The target is a putative transposase from Gammaproteobacteria.

Target sequence: MHSENIAAYVGLDVHKETLAVAIAAPERLGEVRYYGTINNEAQAVRRLFQKLQGLYGNILSCYEAGPCGFGLYHQLTAMNIKCQVIAPSRIPKSPTDRIKNDHRDAISLARLLRAGELTPVWIKGEFQHTGGRY

Starting minibinder: SPGDYTEEEIQFMLNIMRVFLAVYLPVMSDEELREYITEMLEEFVEVMGREEAIDRAYDTFVDNGFYRAANILLEVVQ

Co-folded model of the target and the binder:
Amino acid sequence: MHSENIAAYVGLDVHKETLAVAIAAPERLGEVRYYGTINNEAQAVRRLFQKLQGLYGNILSCYEAGPCGFGLYHQLTAMNIKCQVIAPSRIPKSPTDRIKNDHRDAISLARLLRAGELTPVWIKGEFQHTGGRY
Amino acid sequence: SPGDYTEEEIQFMLNIMRVFLAVYLPVMSDEELREYITEMLEEFVEVMGREEAIDRAYDTFVDNGFYRAANILLEVVQ
Repeated sequence: MHSENIAAYVGLDVHKETLAVAIAAPERLGEVRYYGTINNEAQAVRRLFQKLQGLYGNILSCYEAGPCGFGLYHQLTAMNIKCQVIAPSRIPKSPTDRIKNDHRDAISLARLLRAGELTPVWIKGEFQHTGGRY
Repeated sequence: SPGDYTEEEIQFMLNIMRVFLAVYLPVMSDEELREYITEMLEEFVEVMGREEAIDRAYDTFVDNGFYRAANILLEVVQ
């Protein structure tokens, strides 16, 4: 990750009805704090991220891949908010733990996102964007 | 809602599902897999409509060798 001037790293713990939010300051050892939990619905997301953009400017957000969150990603992209969907952890546990208990919370995601230690899911599209254009 | 998403966005959604299942399918029970597919399908239906959601999910499962997931999808949609 080499996006310059990220002023805040936002970890999102996405559930069907709620969205837990943590914010990491941009410095390597800066504070990581729980910001709050909002309803997982478009107006609540818009209000939150408009506020965060106003407070911080250039933010990078993420959440871990799961059964939901596609609408969230679509909305954040439409608002020009950088968002990475994170590949799940592969640390072995019981099968139930891997589905239900391997989900990383918002604080951990914000911290790891800042550290550059998360693996984002990439688009394997039919059209590759290149620096060449045309 | 159908029509709000570009093909690129739809492919991204399908790739998220593919990556998730590549990690977890080998260690998911049938019950866990059924729950995942049910929740995922609900979001896909909102994005592209029921028929297309089923067709694309099924094709993604088969194309990636996720045959147990493909079979469970057919059970869920009946």

Every structure, gain, loss and neutral effect described here is computed rather than measured.

Problem: The starting binder, the first parent, has no reliably placed complex and so no assignable contacts. What happens with F12->L + Y36->F, in its helices 1 and 2?

Solution: The mutant underperforms the parent in silico and is set aside. It gives up an aromatic ring and a hydroxyl, but its placement is also uncertain, so contacts cannot explain the result.

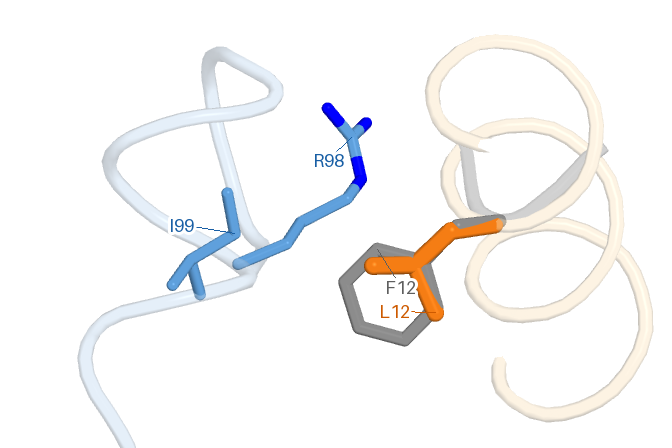
F12->L is overlaid near target R98 and I99, with the old side chain gray, the new one orange and target residues blue. The close-ups each come from a single predicted structure, whose polar contacts are dashed; the text counts only contacts that most of the models share.

Problem: What about replacing two binder tyrosines, in a loop and in helix 1, with Y5->A + Y24->D?

Solution: This pair is predicted to impair binding. Lost aromatic surface may matter, though there is no dependable pose to check that against.

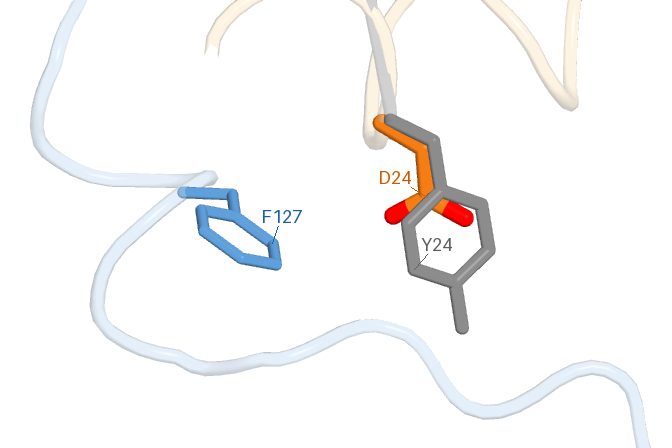
Y24->D is overlaid near target F127.

Problem: E35->Q + E42->M removes two negative charges from binder helix 2. How does it fare?

Solution: It underperforms in silico. The binder still has no settled position, leaving the cause unclear.

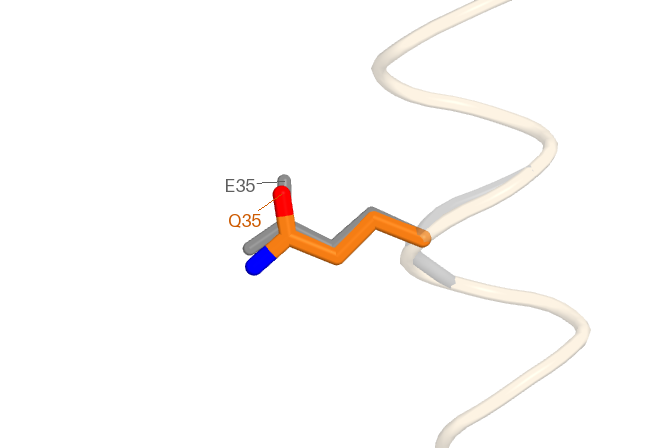
E35->Q is overlaid, with no target residue close enough to draw.

Problem: E43->D + R56->F shortens an acid in helix 2 and swaps a positive charge in helix 3 for a ring. What follows?

Solution: The substitutions are predicted to impair binding, again with no trustworthy interface to interpret.

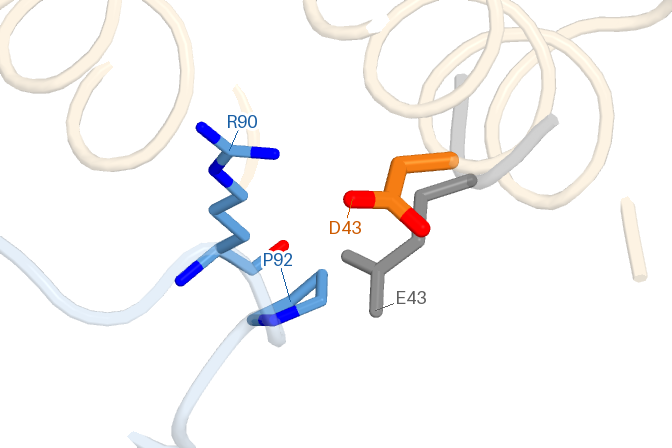
E43->D is overlaid near target R90 and P92.

Problem: How does the binder respond to more polar side chains in helices 1 and 2, through M13->S + F44->Y?

Solution: The mutant underperforms in silico, so the start remains the parent. Placement stays uncertain, and reduced hydrophobicity is only a possible cause.

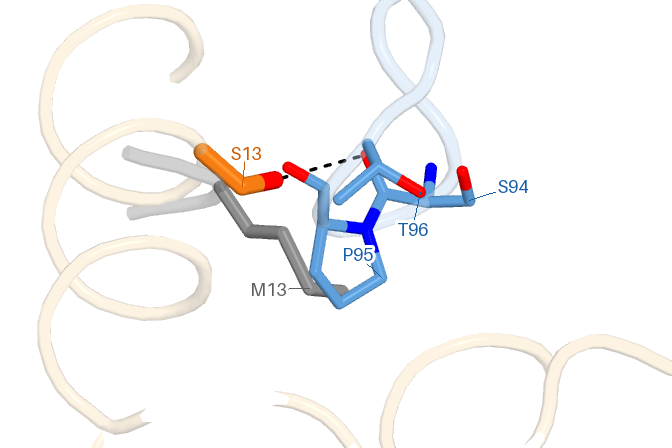
M13->S is overlaid near target S94, P95 and T96.

Problem: F20->Y + E32->L adds a hydroxyl in helix 1 and removes a charge in helix 2. What is the effect?

Solution: This mutant outperforms the parent in silico and replaces it. The binder now has a defined pose, with Y20 resting against target loop residues A65 and G66, while L32 makes no consistent target contact. Such small residues leave backbone exposed for a ring to lie on, and tyrosine may suit that partly polar surface. The two substitutions are not tested separately, however.

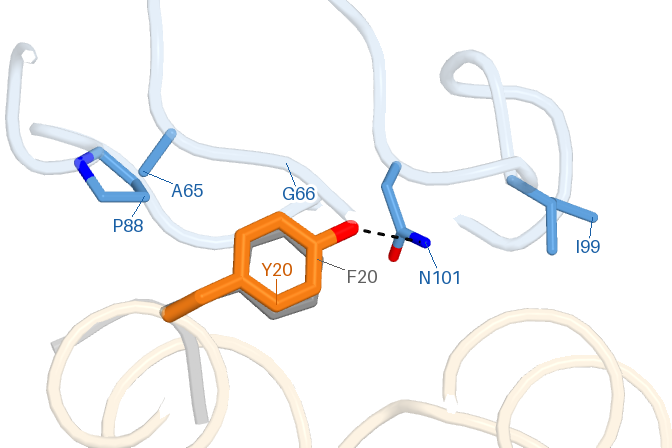
F20->Y is shown with target A65, G66, P88, I99 and N101.

Problem: E8->K + E35->K reverses two charges. Binder E8, in helix 1, grazes target I123, while E35, in helix 2, has no regular partner on the target. Does the reversal matter?

Solution: It is predicted to impair binding severely, and the defined pose is lost. The sparse contacts do not explain so large an effect. Added positive charge may be unwelcome near basic target residues such as K124.

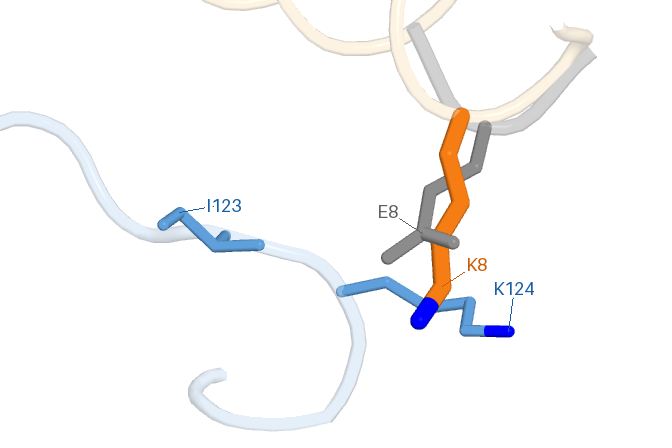
E8->K is overlaid near target I123 and K124.

Problem: Binder loop residue D4 brushes target H74, and binder Y20 lies on target A65 and G66. What does D4->H + Y20->L do?

Solution: The mutant underperforms in silico by a wide margin and cannot be placed reliably. Leucine may be a poor stand-in for a flat ring, although losing the charge at position 4 could also contribute.

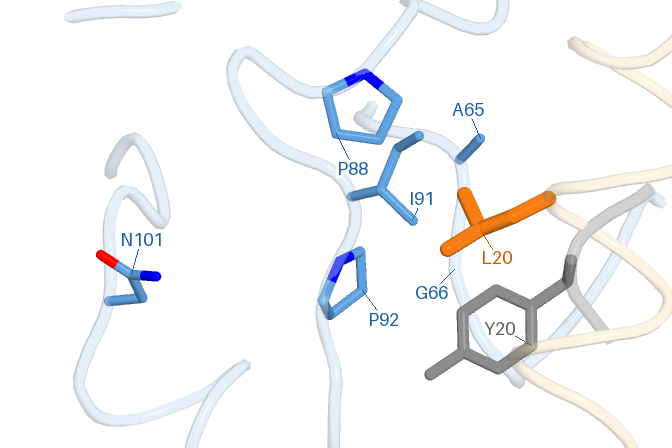
Y20->L is shown with target A65, G66, P88, I91, P92 and N101.

Problem: In binder helix 1, E8 lightly contacts target I123, and F12 nestles among target Y73, V85, V121, W122 and I123. How does E8->R + F12->H compare?

Solution: It underperforms the parent heavily in silico, leaving no clear pose. The smaller, more polar histidine probably suits this hydrophobic patch poorly. Position 8 also turns positive again, so either substitution could be responsible.

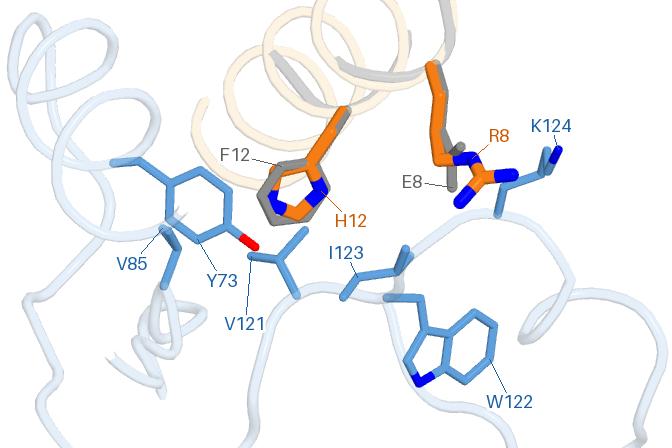
E8->R + F12->H is overlaid near target Y73, V85 and V121 through K124.

Problem: Binder E43, in helix 2, sits against target C68 and F70 and hydrogen-bonds to the F70 backbone. What does E43->M do alone?

Solution: It is predicted to impair binding, and the pose becomes uncertain. Methionine has similar reach but lacks the carboxylate, which likely complements the backbone NH groups at the start of this target helix.

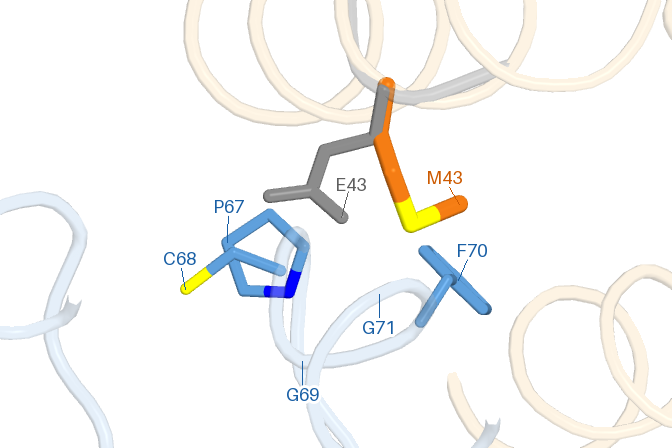
E43->M is overlaid near target P67 through G71.

Problem: Binder E42 forms a salt bridge with target K16, while its neighbor E43 meets target C68 and F70. What comes of E42->Y + E43->D?

Solution: The mutant underperforms in silico, and the parent is kept. No dependable pose emerges. Tyrosine cannot form the salt bridge, and aspartate keeps its charge but may be too short to reach the target backbone; their effects cannot be separated here.

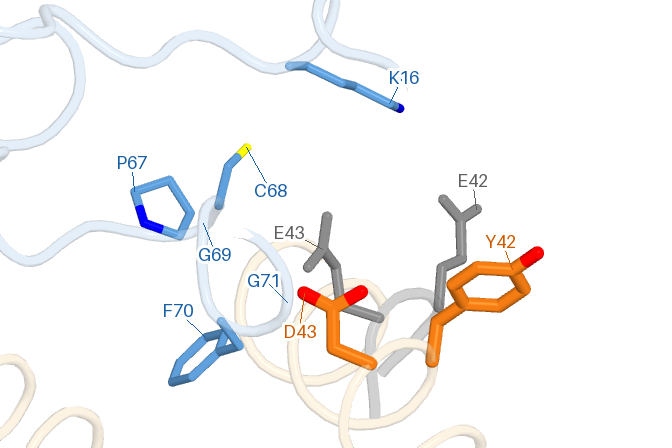
E42->Y + E43->D is shown with target K16 and P67 through G71.

Problem: Binder D59, in helix 3, has no lasting contact with the target. Does neutralizing it with D59->N change anything?

Solution: The substitution is predicted to improve binding and is carried forward. N59 also stays off the interface, and binder Y24 loses its contact with target P92. Neither observation accounts for the gain.

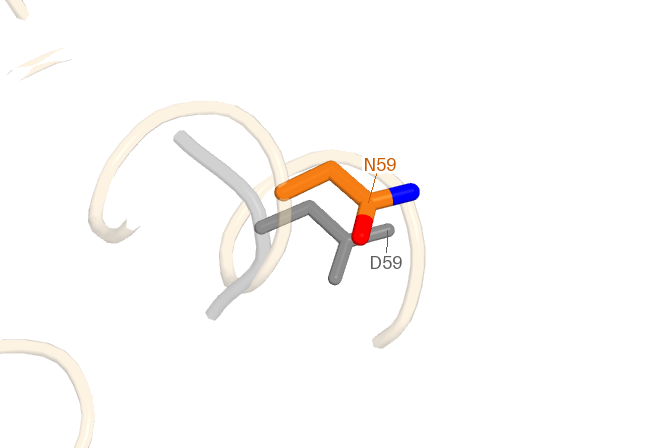
D59->N is shown, with no target residue near enough to draw.

Problem: L32->E + D55->R restores the original glutamate in helix 2 and reverses a charge in helix 3. Neither old residue consistently meets the target. What is the result?

Solution: The mutant outperforms in silico and becomes the parent. Neither new residue engages the target, but binder M17 now contacts target F70, so the effect may be indirect. Leucine 32 is evidently dispensable here, which hints that Y20 matters more in their earlier pairing.

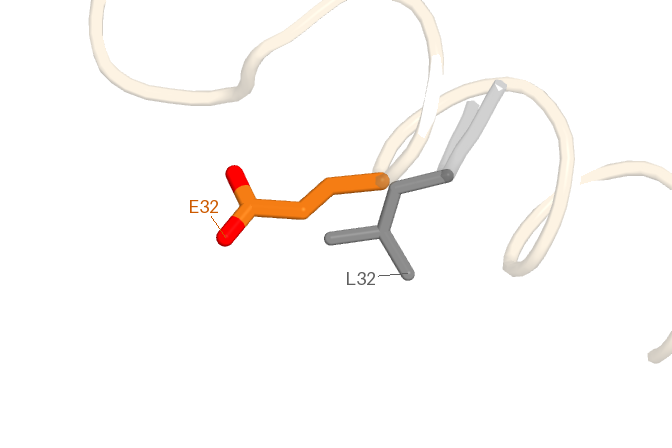
L32->E is shown, with no target residue in drawing range.

Problem: Binder I16, in helix 1, presses on target A65, F70 and V85. What if I16->V trims it by one carbon?

Solution: Predicted binding is essentially unchanged, and the parent keeps I16. V16 holds the same partners and adds target V121. Meanwhile binder M17 leaves target F70, and binder E43 loses hydrogen bonds to the backbone of target G69 and G71. Either branched hydrophobic residue seems to fit.

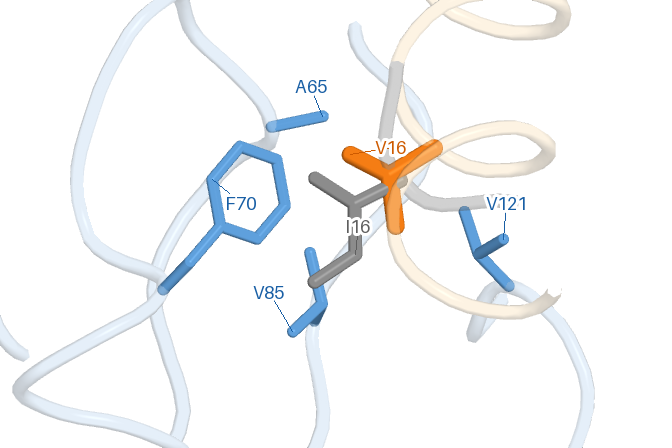
I16->V is shown with target A65, F70, V85 and V121.

Problem: Binder N15, in helix 1, only skims target V121 and W122. How does the hydrophobic substitution N15->I fare?

Solution: It underperforms in silico and is dropped. I15 makes just a glancing contact with target V121, and binder M17 loses target F70. Isoleucine apparently gains little packing while giving up an amide that can hydrogen-bond.

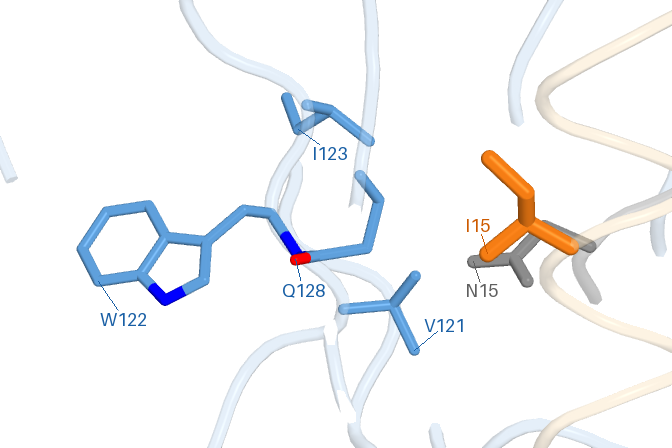
N15->I is shown with target V121, W122, I123 and Q128.

Problem: Binder Q11, in helix 1, has no stable target contact, and M40, in helix 2, leans on target F70. What does Q11->E + M40->V bring?

Solution: The pair is predicted to improve binding and is kept. E11 stays off the interface, V40 contacts target P67 as well as F70, and binder V23 gains target R90. Binder M17 leaves F70, and binder E43 loses its hydrogen bonds to the backbone of target G69 and F70, so those appear dispensable. Compact valine may seat helix 2 better, or the added negative charge may help.

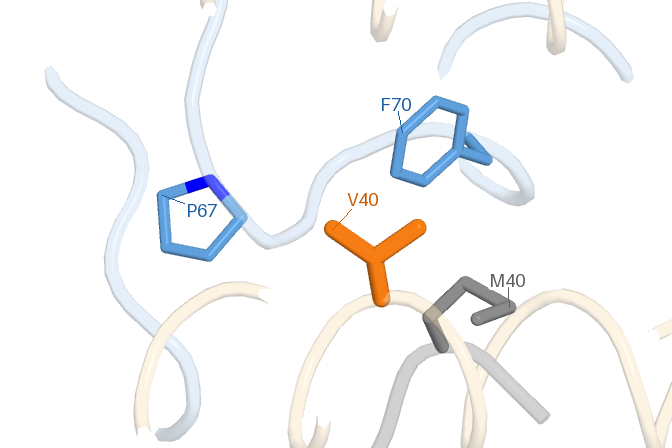
M40->V is shown with target P67 and F70.

The best design overall carries Q11->E + F20->Y + M40->V + D55->R + D59->N. It far outperforms the start in silico, with a confidently predicted interface.

Final sequence: SPGDYTEEEIEFMLNIMRVYLAVYLPVMSDEELREYITEVLEEFVEVMGREEAIRRAYNTFVDNGFYRAANILLEVVQ

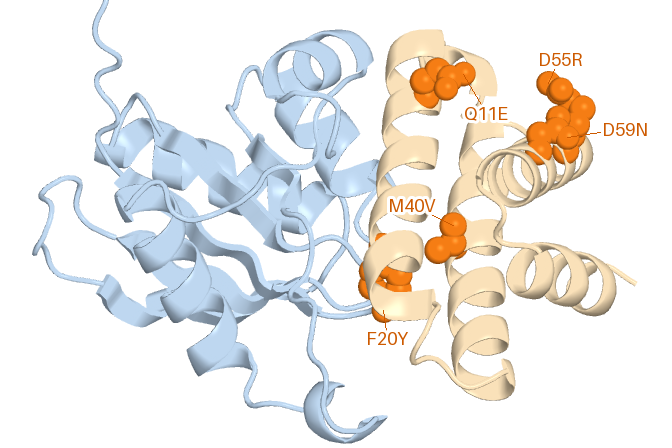
The final complex is shown with the target pale blue, the binder pale orange and side chains that differ from the start as orange spheres.

For this target, the predictions favor a hydrophobic face built from two binder helices. On helix 1, that means phenylalanine at 12 for the patch around target Y73, V85 and W122, isoleucine or valine at 16, and tyrosine at 20 against target A65 and G66. Binder V19, V23 and Y24 extend the face along the target loop from A87 to R90. Target F70 is surrounded by binder M13, I16, V40, E43 and F44, while binder Y36, E39 and V40 cover target P67.

Around that face, the predictions favor polar side chains: binder E9 hydrogen-bonding to target H74 beside binder Y5, asparagine at 15 for the backbone of target W122, glutamate at 42 for target K16, and glutamate at 43. Away from the interface, they favor a less acidic helix 3. They disfavor isoleucine at 15 and methionine at 43. On the less certain evidence of paired substitutions, they also disfavor positive charge at 8, histidine at 12, leucine at 20 and aspartate at 43.